# Nanobody mutations against a Fusobacterium mortiferum H-type lectin domain-containing protein

Target sequence (possibly one domain of the protein): LGIEIKIGRLENITNAKTGKLIFSSPFIKKNIVVLTSQSLRTEKASNIDNILQVTNVTSTYFTYYSQDVGGVSGTMSFDWIAIGI

Starting nanobody (VHH): QVQLQESGGGLVQAGGSLRLSCAASGRTSSLSLVGWFRQAPGKEREFVAAVLLRGGSPYYADSVKGRFTISRDNAKNTVFLQMNSLKPEDTAVYYCAGGSSPVLTVNTDQYPYWGKGTQVTVSS

Folding the sequences together gives this model.
Amino acid sequence: LGIEIKIGRLENITNAKTGKLIFSSPFIKKNIVVLTSQSLRTEKASNIDNILQVTNVTSTYFTYYSQDVGGVSGTMSFDWIAIGI
Amino acid sequence: QVQLQESGGGLVQAGGSLRLSCAASGRTSSLSLVGWFRQAPGKEREFVAAVLLRGGSPYYADSVKGRFTISRDNAKNTVFLQMNSLKPEDTAVYYCAGGSSPVLTVNTDQYPYWGKGTQVTVSS
């Protein structure tokens, strides 16, 4: 009963590459939604020209892909929340 | 700021066992994630296993699941890879890698610290 919630953050991920993040423990619930928010932990604004997509979600991990659409190479960071219902 | 040193590699016959060690030194308070990767000649470096130093279940690549066990001794800042039932396909340079991620990941971009590697050779 209830909702399972897991949260975390990845920093400085490589663009144009599939990544996989493993949950610290598997979800018991089968219906899992992952939400992400791209974020820098700084008050200075910067150009934000990455698109981050969650590409697959399982009870043990999710995969993601980040693409630089502005043509400027670099890294990006994001917070994530995974909710099992 | 973190130095990682592998040991325990060598030559072993198929079906045998080896235990690799990864000793961490330096600013180990920032080290949260330790993993093992391997690279065979002419191939890309691949993920083998990883563990969070503060606890939780390890994660293994499918090719080694059931044969390899990663473990840690936090008091000695050391992570181990027990490799059983070795196959010629396991022949590679094995690297210990570390990072500050609070979550497990297979992606090398989350492991800024790398050891120099130790050779494992499995003869048929």
């Amino acid at each position: 009963l209830g909702i399972e919630i897991k949260i975390g953050r990845l920093e400085n991920i490589t663009n144009a590459k599939t990544g996989k993040l493993i949950f610290s423990s598997p979800f018991i619930k089968k219906n899992i939604v992952v939400l992400t928010s791209q974020s820098l932990r700084t008050e200075k604004a910067s150009n934000i020209d990455n698109i981050l997509q969650v590409t697959n979600v399982t009870s043990t991990y999710f995969t993601y892909y980040s693409q630089d659409v502005g043509g400027v190479s670099g890294t990006m960071s994001f917070d994530w929340i995974a909710i099992g219902i | 700021q973190v130095q990682l040193q592998e040991s325990g590699g060598g030559l072993v016959q198929a079906g045998g066992s080896l235990r690799l060690s990864c000793a961490a030194s330096g600013r180990t308070s920032s080290l949260s994630l330790v993993g093992w990767f391997r690279q065979a000649p002419g191939k890309e470096r691949e993920f083998v296993a990883a563990v969070l130093l503060r606890g939780g279940s390890p994660y293994y690549a499918d090719s080694v699941k059931g044969r390899f066990t990663i473990s840690r001794d936090n008091a000695k800042n050391t992570v181990f890879l027990q490799m059983n039932s070795l196959k010629p396909e396991d022949t590679a340079v094995y690297y210990c890698a570390g990072g500050s991620s609070p979550v497990l990941t297979v992606n090398t971009d989350q492991y800024p610290y790398w050891g120099k590697g130790t050779q494992v050779t499995v003869s048929s």

The site on the target comprises the strand residues Arg9 to Glu11, Gly19 to Ile22, Tyr64 and Trp80, and the loop residues Asn12 to Thr14, Lys17, Thr18, Phe23 and Ser24. All structures and binding effects described here are computed predictions, not laboratory measurements.

Each mutant is made from and compared with the reference, the best design so far. The first reference is the starting nanobody, which has no reliable pose on the target. Residues are numbered sequentially along each chain, without an antibody numbering scheme.

## 1. Y59K

The binder's aromatic Tyr59, in CDR2, becomes a flexible, positively charged lysine. Without a reference pose, the tyrosine has no known partners. Predicted affinity decreases. The mutant cannot be placed reliably either, so no contact explains the loss.

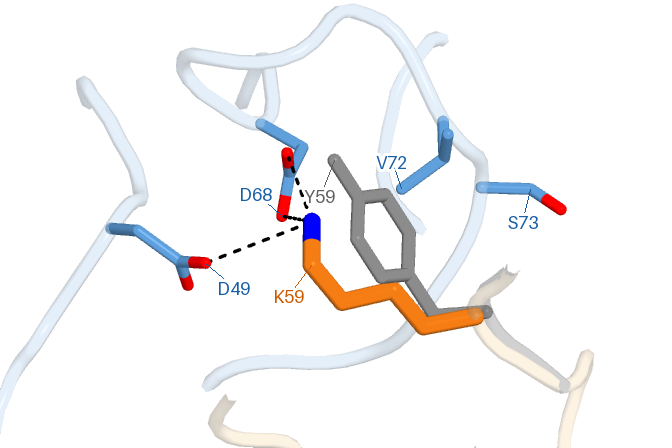
Y59K with target Asp49, Asp68, Val72 and Ser73, the old binder laid onto the new pose; the old side chain is gray, the new one orange and the target's residues blue. Each close-up shows one of several predicted models, with close polar atoms joined by dashes; the discussion ignores those that don't recur across predictions.

## 2. V106E

Val106, a small hydrophobic CDR3 residue with no assigned contacts, becomes glutamate. The predicted effect is negative, and the pose stays uncertain. A longer, charged side chain may suit this position poorly.

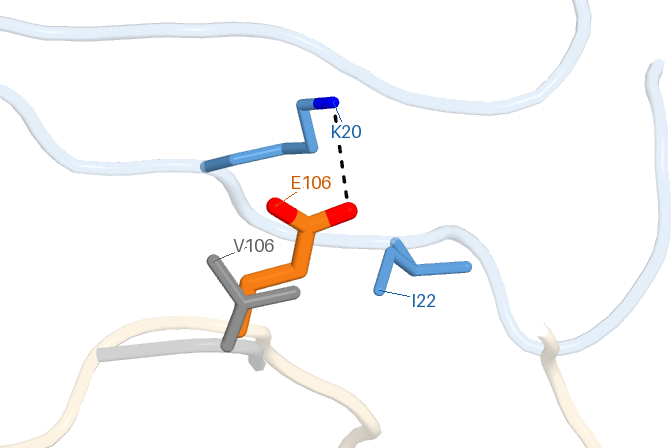
V106E beside target Lys20 and Ile22.

## 3. V106Y/N107Q

Two CDR3 neighbors with unknown partners grow: Val106 becomes an aromatic tyrosine, and Asn107 lengthens by one methylene. Predicted affinity decreases. No dependable interface emerges, and the two effects cannot be separated.

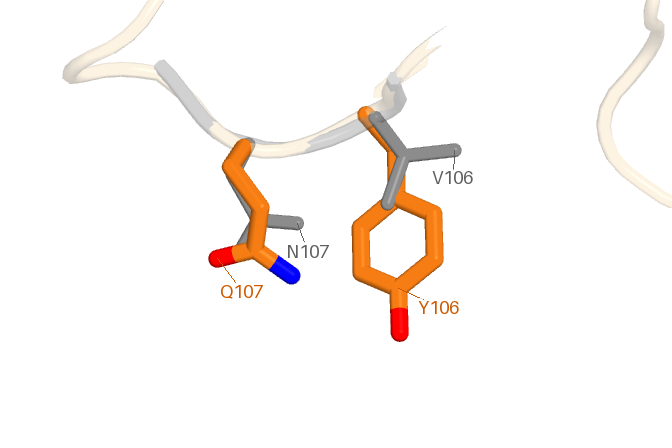
V106Y/N107Q with the old binder laid onto the new pose and no target residue near enough to draw.

## 4. S101H/L104N

In CDR3, Ser101 gives way to the larger histidine and the hydrophobic Leu104 to a polar amide. Neither old residue has defined contacts. The pair has a negative predicted effect, again without a settled pose. Lost hydrophobic surface at 104 is one possible cause, though the histidine may contribute.

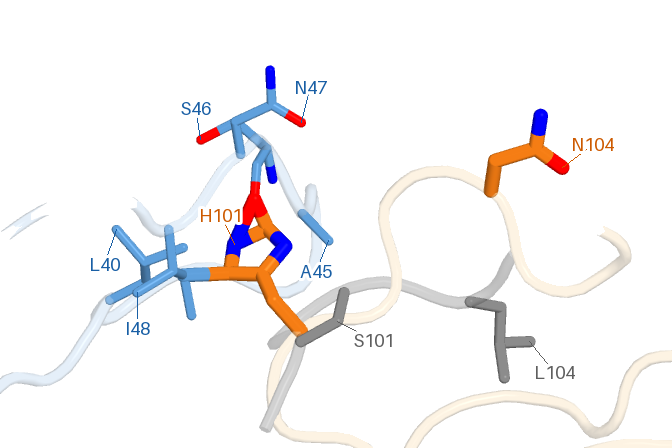
S101H/L104N near target Leu40 and Ala45 to Ile48, with the old binder superimposed on the new pose.

## 5. D109L

Asp109 in CDR3, whose partners are undetermined, trades its carboxylate for a nonpolar group of similar shape. Predicted affinity decreases. The binder remains unplaced, so the result only suggests that charge or hydrogen bonding is useful here.

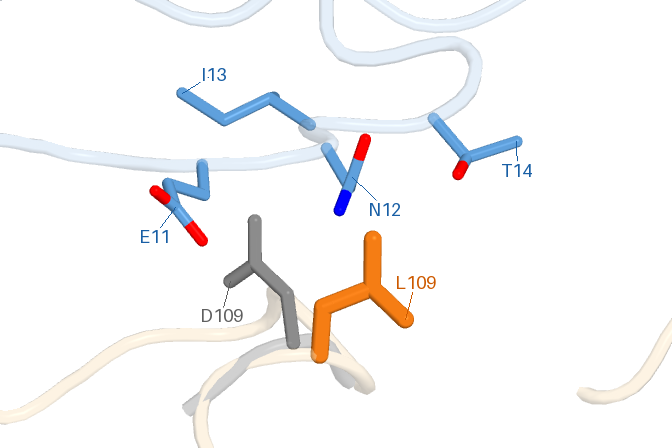
D109L near target Glu11 to Thr14, with the old binder laid onto the new pose.

## 6. S101T/N107K

The binder's Ser101 gains a methyl group, and Asn107 becomes a long, basic lysine. No contacts are established for either old residue. The predicted effect is negative. With the pose still unresolved, there is no structural explanation.

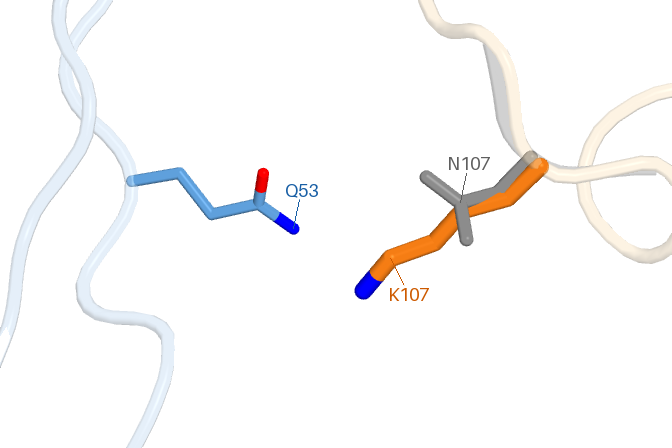
N107K near target Gln53, with the old binder superimposed on the new pose.

## 7. L104W

The binder's Leu104, with no known partner, becomes tryptophan, which is also hydrophobic but much larger. Predicted affinity decreases, and no reliable pose appears. Extra hydrophobic bulk alone does not seem to help at this position.

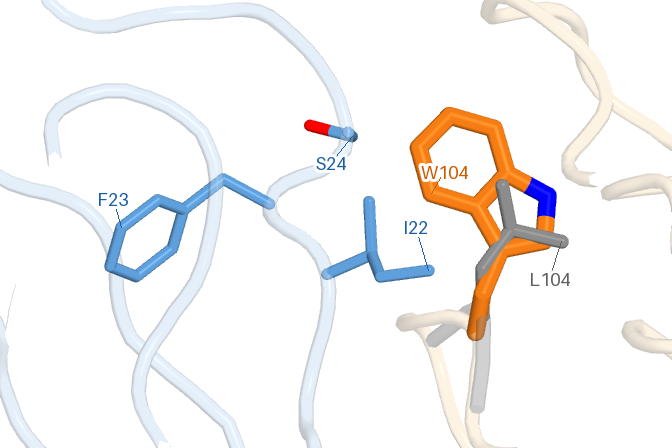
L104W beside target Ile22, Phe23 and Ser24.

## 8. P102M/V103A/L104W

The same tryptophan now comes with a flexible methionine in place of the rigid Pro102 and a small alanine in place of Val103. The contacts of all three old residues are unknown. The combined predicted effect is negative. The binder's placement stays doubtful, and the neighboring mutations do not rescue the tryptophan.

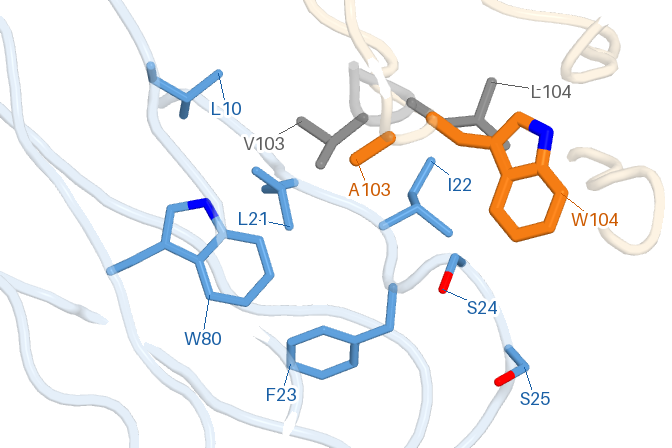
V103A/L104W with target Leu10, Leu21 to Ser25 and Trp80.

## 9. L104I

The binder's Leu104, still without assigned contacts, becomes its isomer isoleucine, moving the side-chain branch next to the backbone. Predicted affinity increases, and this mutant becomes the reference.

The nanobody now has a defined pose. Its Ile104 rests against target Ile22, and their backbones share a hydrogen bond, as do those of binder Val106 and target Lys20. This pattern suggests that CDR3 pairs with the target strand as an added β-strand. β-branched residues favor that extended shape, so isoleucine probably supports the pairing while keeping leucine's hydrophobicity.

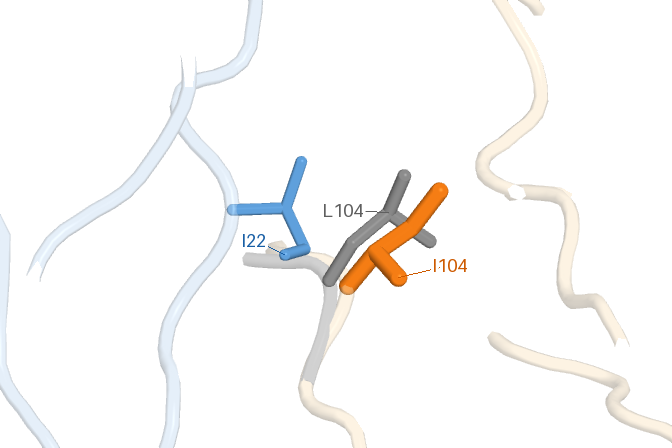
L104I beside target Ile22.

## 10. T108Y/Q110K

The binder's Thr108, which only grazes target Lys17, becomes tyrosine. Its Gln110, which lies against target Leu10 and hydrogen-bonds to the Glu11 backbone, becomes lysine. Predicted affinity decreases sharply, and the pose is no longer reliable. Losing the glutamine amide may remove an anchor, but the bulky ring at 108 could also be responsible.

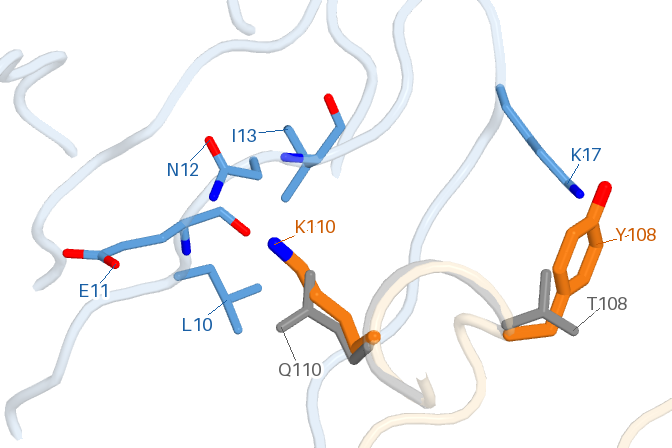
T108Y/Q110K laid onto the earlier design's pose, with target Leu10 to Ile13 and Lys17.

## 11. I104T/T105S/D109F

Two binder side chains shrink and become more polar: Ile104, paired with target Ile22, and Thr105, which touches target Leu21. Phenylalanine replaces Asp109, which contacts target Ile13 and hydrogen-bonds to both the backbone and side chain of Thr14.

The predicted effect is strongly negative, and the binder loses its defined placement. Phenylalanine cannot make the aspartate's hydrogen bonds, and the smaller residues offer less nonpolar surface. Either loss could account for the result.

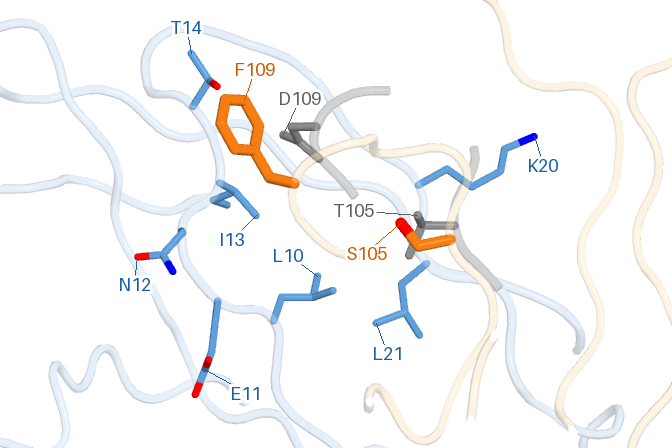
T105S/D109F with target Leu10 to Thr14, Lys20 and Leu21.

## 12. V106H/N107G/D109Y

Histidine replaces the binder's Val106, which touches target Lys20 and pairs with its backbone. Glycine replaces Asn107, which sits against target Gly19 and hydrogen-bonds to the Thr18 and Lys20 backbones. Tyrosine replaces Asp109, the partner of target Thr14.

Predicted affinity decreases greatly, leaving no trustworthy pose. Two polar anchors are removed together, and glycine may loosen the loop, but no single mutation can be blamed.

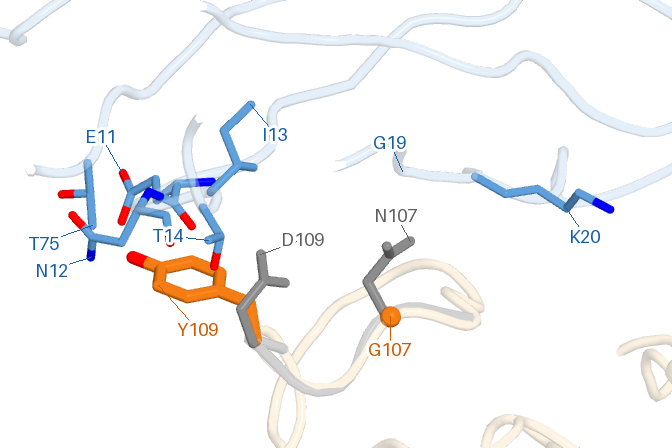
N107G/D109Y laid onto the earlier design's pose, with target Glu11 to Thr14, Gly19, Lys20 and Thr75.

## 13. T105V/V106T

Two similarly shaped binder residues exchange places: Thr105, against target Leu21, and Val106, paired with target Lys20. The predicted effect is strongly positive, and both mutations join L104I in the reference.

Val105 keeps the contact with target Leu21. Thr106 keeps the packing and backbone pairing with target Lys20 and adds another hydrogen bond to its backbone, while binder Asn107 lets go of target Gly19 and Lys20. The swap plausibly matches polarity better, with a methyl facing leucine and a hydroxyl near a polar partner, while preserving β-branching. Neither mutation is tested alone.

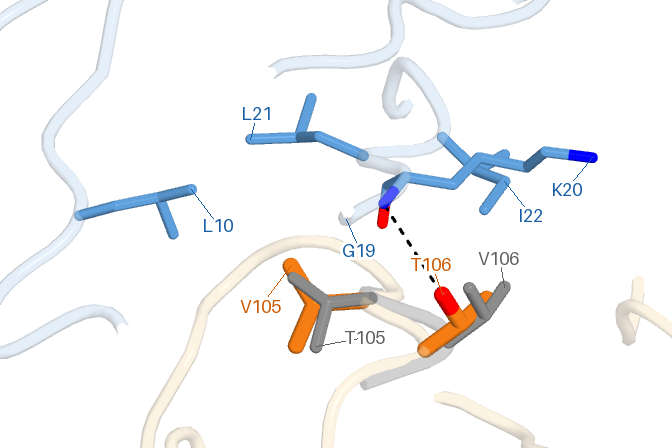
T105V/V106T with target Leu10 and Gly19 to Ile22.

## 14. T106E/D109S

The binder's Thr106, bonded to the backbone of target Lys20, becomes glutamate, while Asp109, at target Ile13 and Thr14, shortens to serine. There is a large decrease in predicted affinity, and the pose becomes uncertain. A nearby lysine evidently does not guarantee a benefit from glutamate, consistent with V106E. Lost β-branching at 106 and a serine too short to replace the carboxylate are both plausible causes.

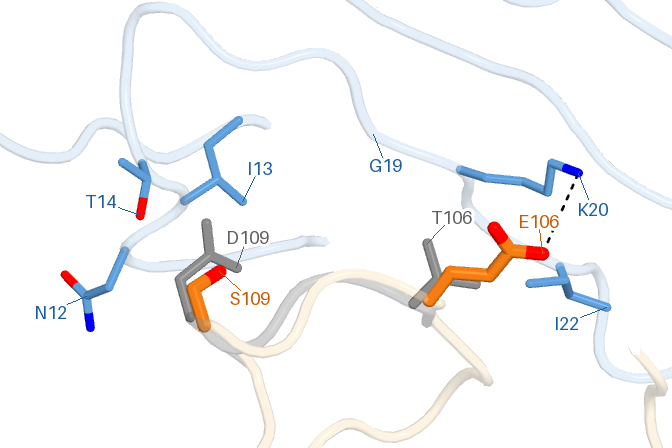
T106E/D109S with target Asn12 to Thr14, Gly19, Lys20 and Ile22.

## 15. Y59D/D109H/Q110R

The binder's Tyr59, which lies across target Lys20 and Ile22 and hydrogen-bonds to the lysine, becomes aspartate. Asp109, bonded to target Thr14, becomes histidine, and Gln110, bonded to the backbone of target Glu11, becomes arginine. The predicted effect is strongly negative, with no dependable pose. Removing the aromatic cover while altering two polar anchors probably disturbs too much of the interface, though the share of each is unknown.

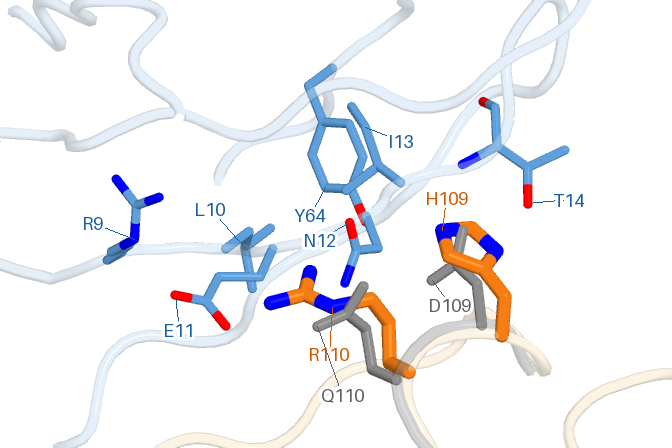
D109H/Q110R laid onto the earlier design's pose, with target Arg9 to Thr14 and Tyr64.

## 16. S101L/P102D/T108D

Three CDR3 residues that make no consistent target contact change: Ser101 to leucine, and Pro102 and Thr108 to aspartate. Predicted affinity increases greatly, and all three mutations are carried into the reference.

Leu101 now meets target Leu10, whereas Asp102 only brushes target Ser24 and Asp108 has no stable partner. Elsewhere, binder Val103 gains contact with target Trp80 and binder Leu52 with target Ser24, while Thr106 loses its extra hydrogen bond. A broader hydrophobic contact is a likely reason for the gain. Removing proline or adding negative charge may also matter, so the credit belongs to the set.

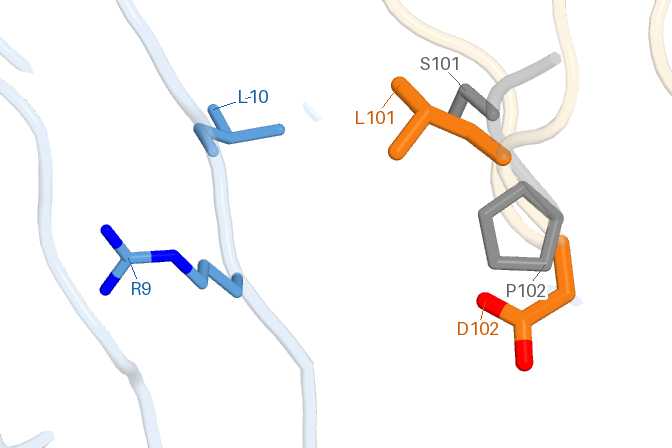
S101L/P102D with target Arg9 and Leu10.

## 17. V103W/V105M/D109H

Two binder valines grow: Val103, against target Leu21 and Trp80, and Val105, against target Leu10 and Leu21. Histidine replaces Asp109 at target Ile13 and Thr14. Predicted affinity decreases steeply.

Both larger residues keep their old partners, with Trp103 also reaching target Gly8, Arg9 and Leu10, and Met105 reaching target Tyr64. However, His109 makes only glancing contact with target Thr14, without the hydrogen bonds, and binder Gln110 comes off target Leu10. The added packing apparently cannot make up for the lost polar anchor, or the bulk itself may strain the fit.

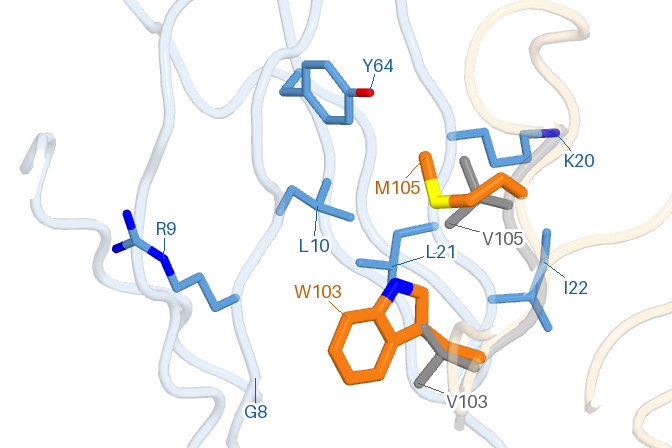
V103W/V105M with target Gly8 to Leu10, Lys20 to Ile22 and Tyr64.

## 18. D102T/Q110M

The binder's Asp102, in marginal contact with target Ser24, becomes threonine. Gln110, which touches target Leu10 and bonds to the Glu11 backbone, becomes a nonpolar methionine. The predicted effect is large and negative.

Met110 lies against target Leu10 and Ile13 but lacks the hydrogen bond, and Thr102 has no lasting contact. Binder Leu52 and Val103 lose target Ser24 and Trp80, respectively, although Asn107 recovers its contacts with target Gly19 and Lys20. The missing amide, a shift in how the loop sits, or both may explain the decrease.

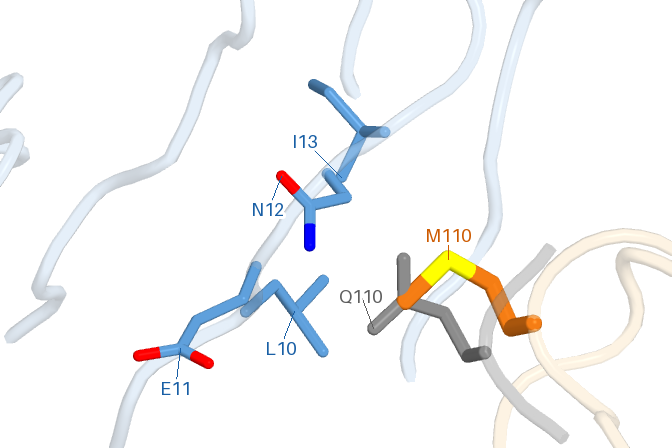
Q110M with target Leu10 to Ile13.

## 19. G56L

Gly56 in CDR2, which just reaches target Ser24, gains a leucine side chain. Predicted affinity is essentially unchanged, and the reference stays as it is. Leu56 finds no steady partner, suggesting that this position lies outside the working interface.

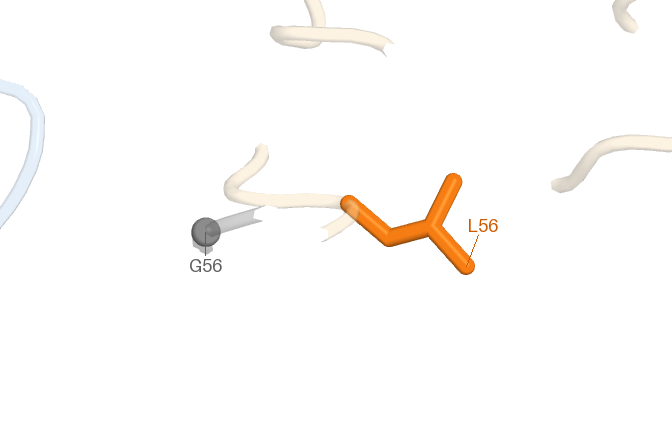
G56L with the old binder laid onto the new pose and no target residue close enough to show.

## The resulting design

The best design overall is mutant 16, which carries S101L/P102D/L104I/T105V/V106T/T108D. Its predicted affinity is far above that of the starting nanobody, and its interface is modelled with confidence.

Final sequence: QVQLQESGGGLVQAGGSLRLSCAASGRTSSLSLVGWFRQAPGKEREFVAAVLLRGGSPYYADSVKGRFTISRDNAKNTVFLQMNSLKPEDTAVYYCAGGSLDVIVTNDDQYPYWGKGTQVTVSS

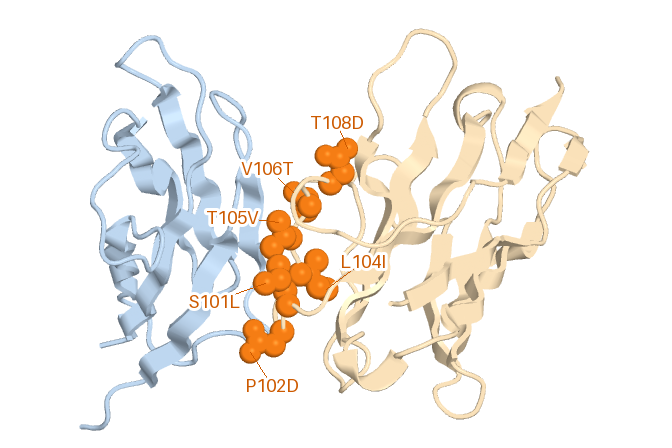
The whole final complex, with the target pale blue, the binder pale orange and the side chains that differ from the start as orange spheres.

## What this target wants from a binder

The predictions favor a CDR3 that runs alongside the target's Lys20 to Ile22 strand, with backbone hydrogen bonds from binder positions 104 and 106. Compact β-branched residues suit this stretch: isoleucine at 104, the only gain traced to a single mutation, followed by valine at 105 and threonine at 106. The binder's aliphatic Leu101, Val103 and Val105 cover the hydrophobic patch formed by target Leu10, Leu21 and Trp80.

Further along the loop, the predictions favor polar anchors: Asn107 for the backbone of target Thr18, Asp109 for target Thr14, and Gln110 for the backbone of target Glu11. Every mutant that replaces Asp109 has lower predicted affinity, although most carry other mutations too. From CDR2, Tyr59 supplies a ring and a hydrogen bond at target Lys20 and also covers Ile22, while Leu52 rests against target Ser24.

The predictions argue against glutamate at binder position 106, tryptophan at 104 and a charged residue at 59. Less directly, they disfavor replacing Gln110 or enlarging Val103 and Val105. In these models, mutants that gain hydrophobic contact while giving up the hydrogen bonds at 109 or 110 fare much worse.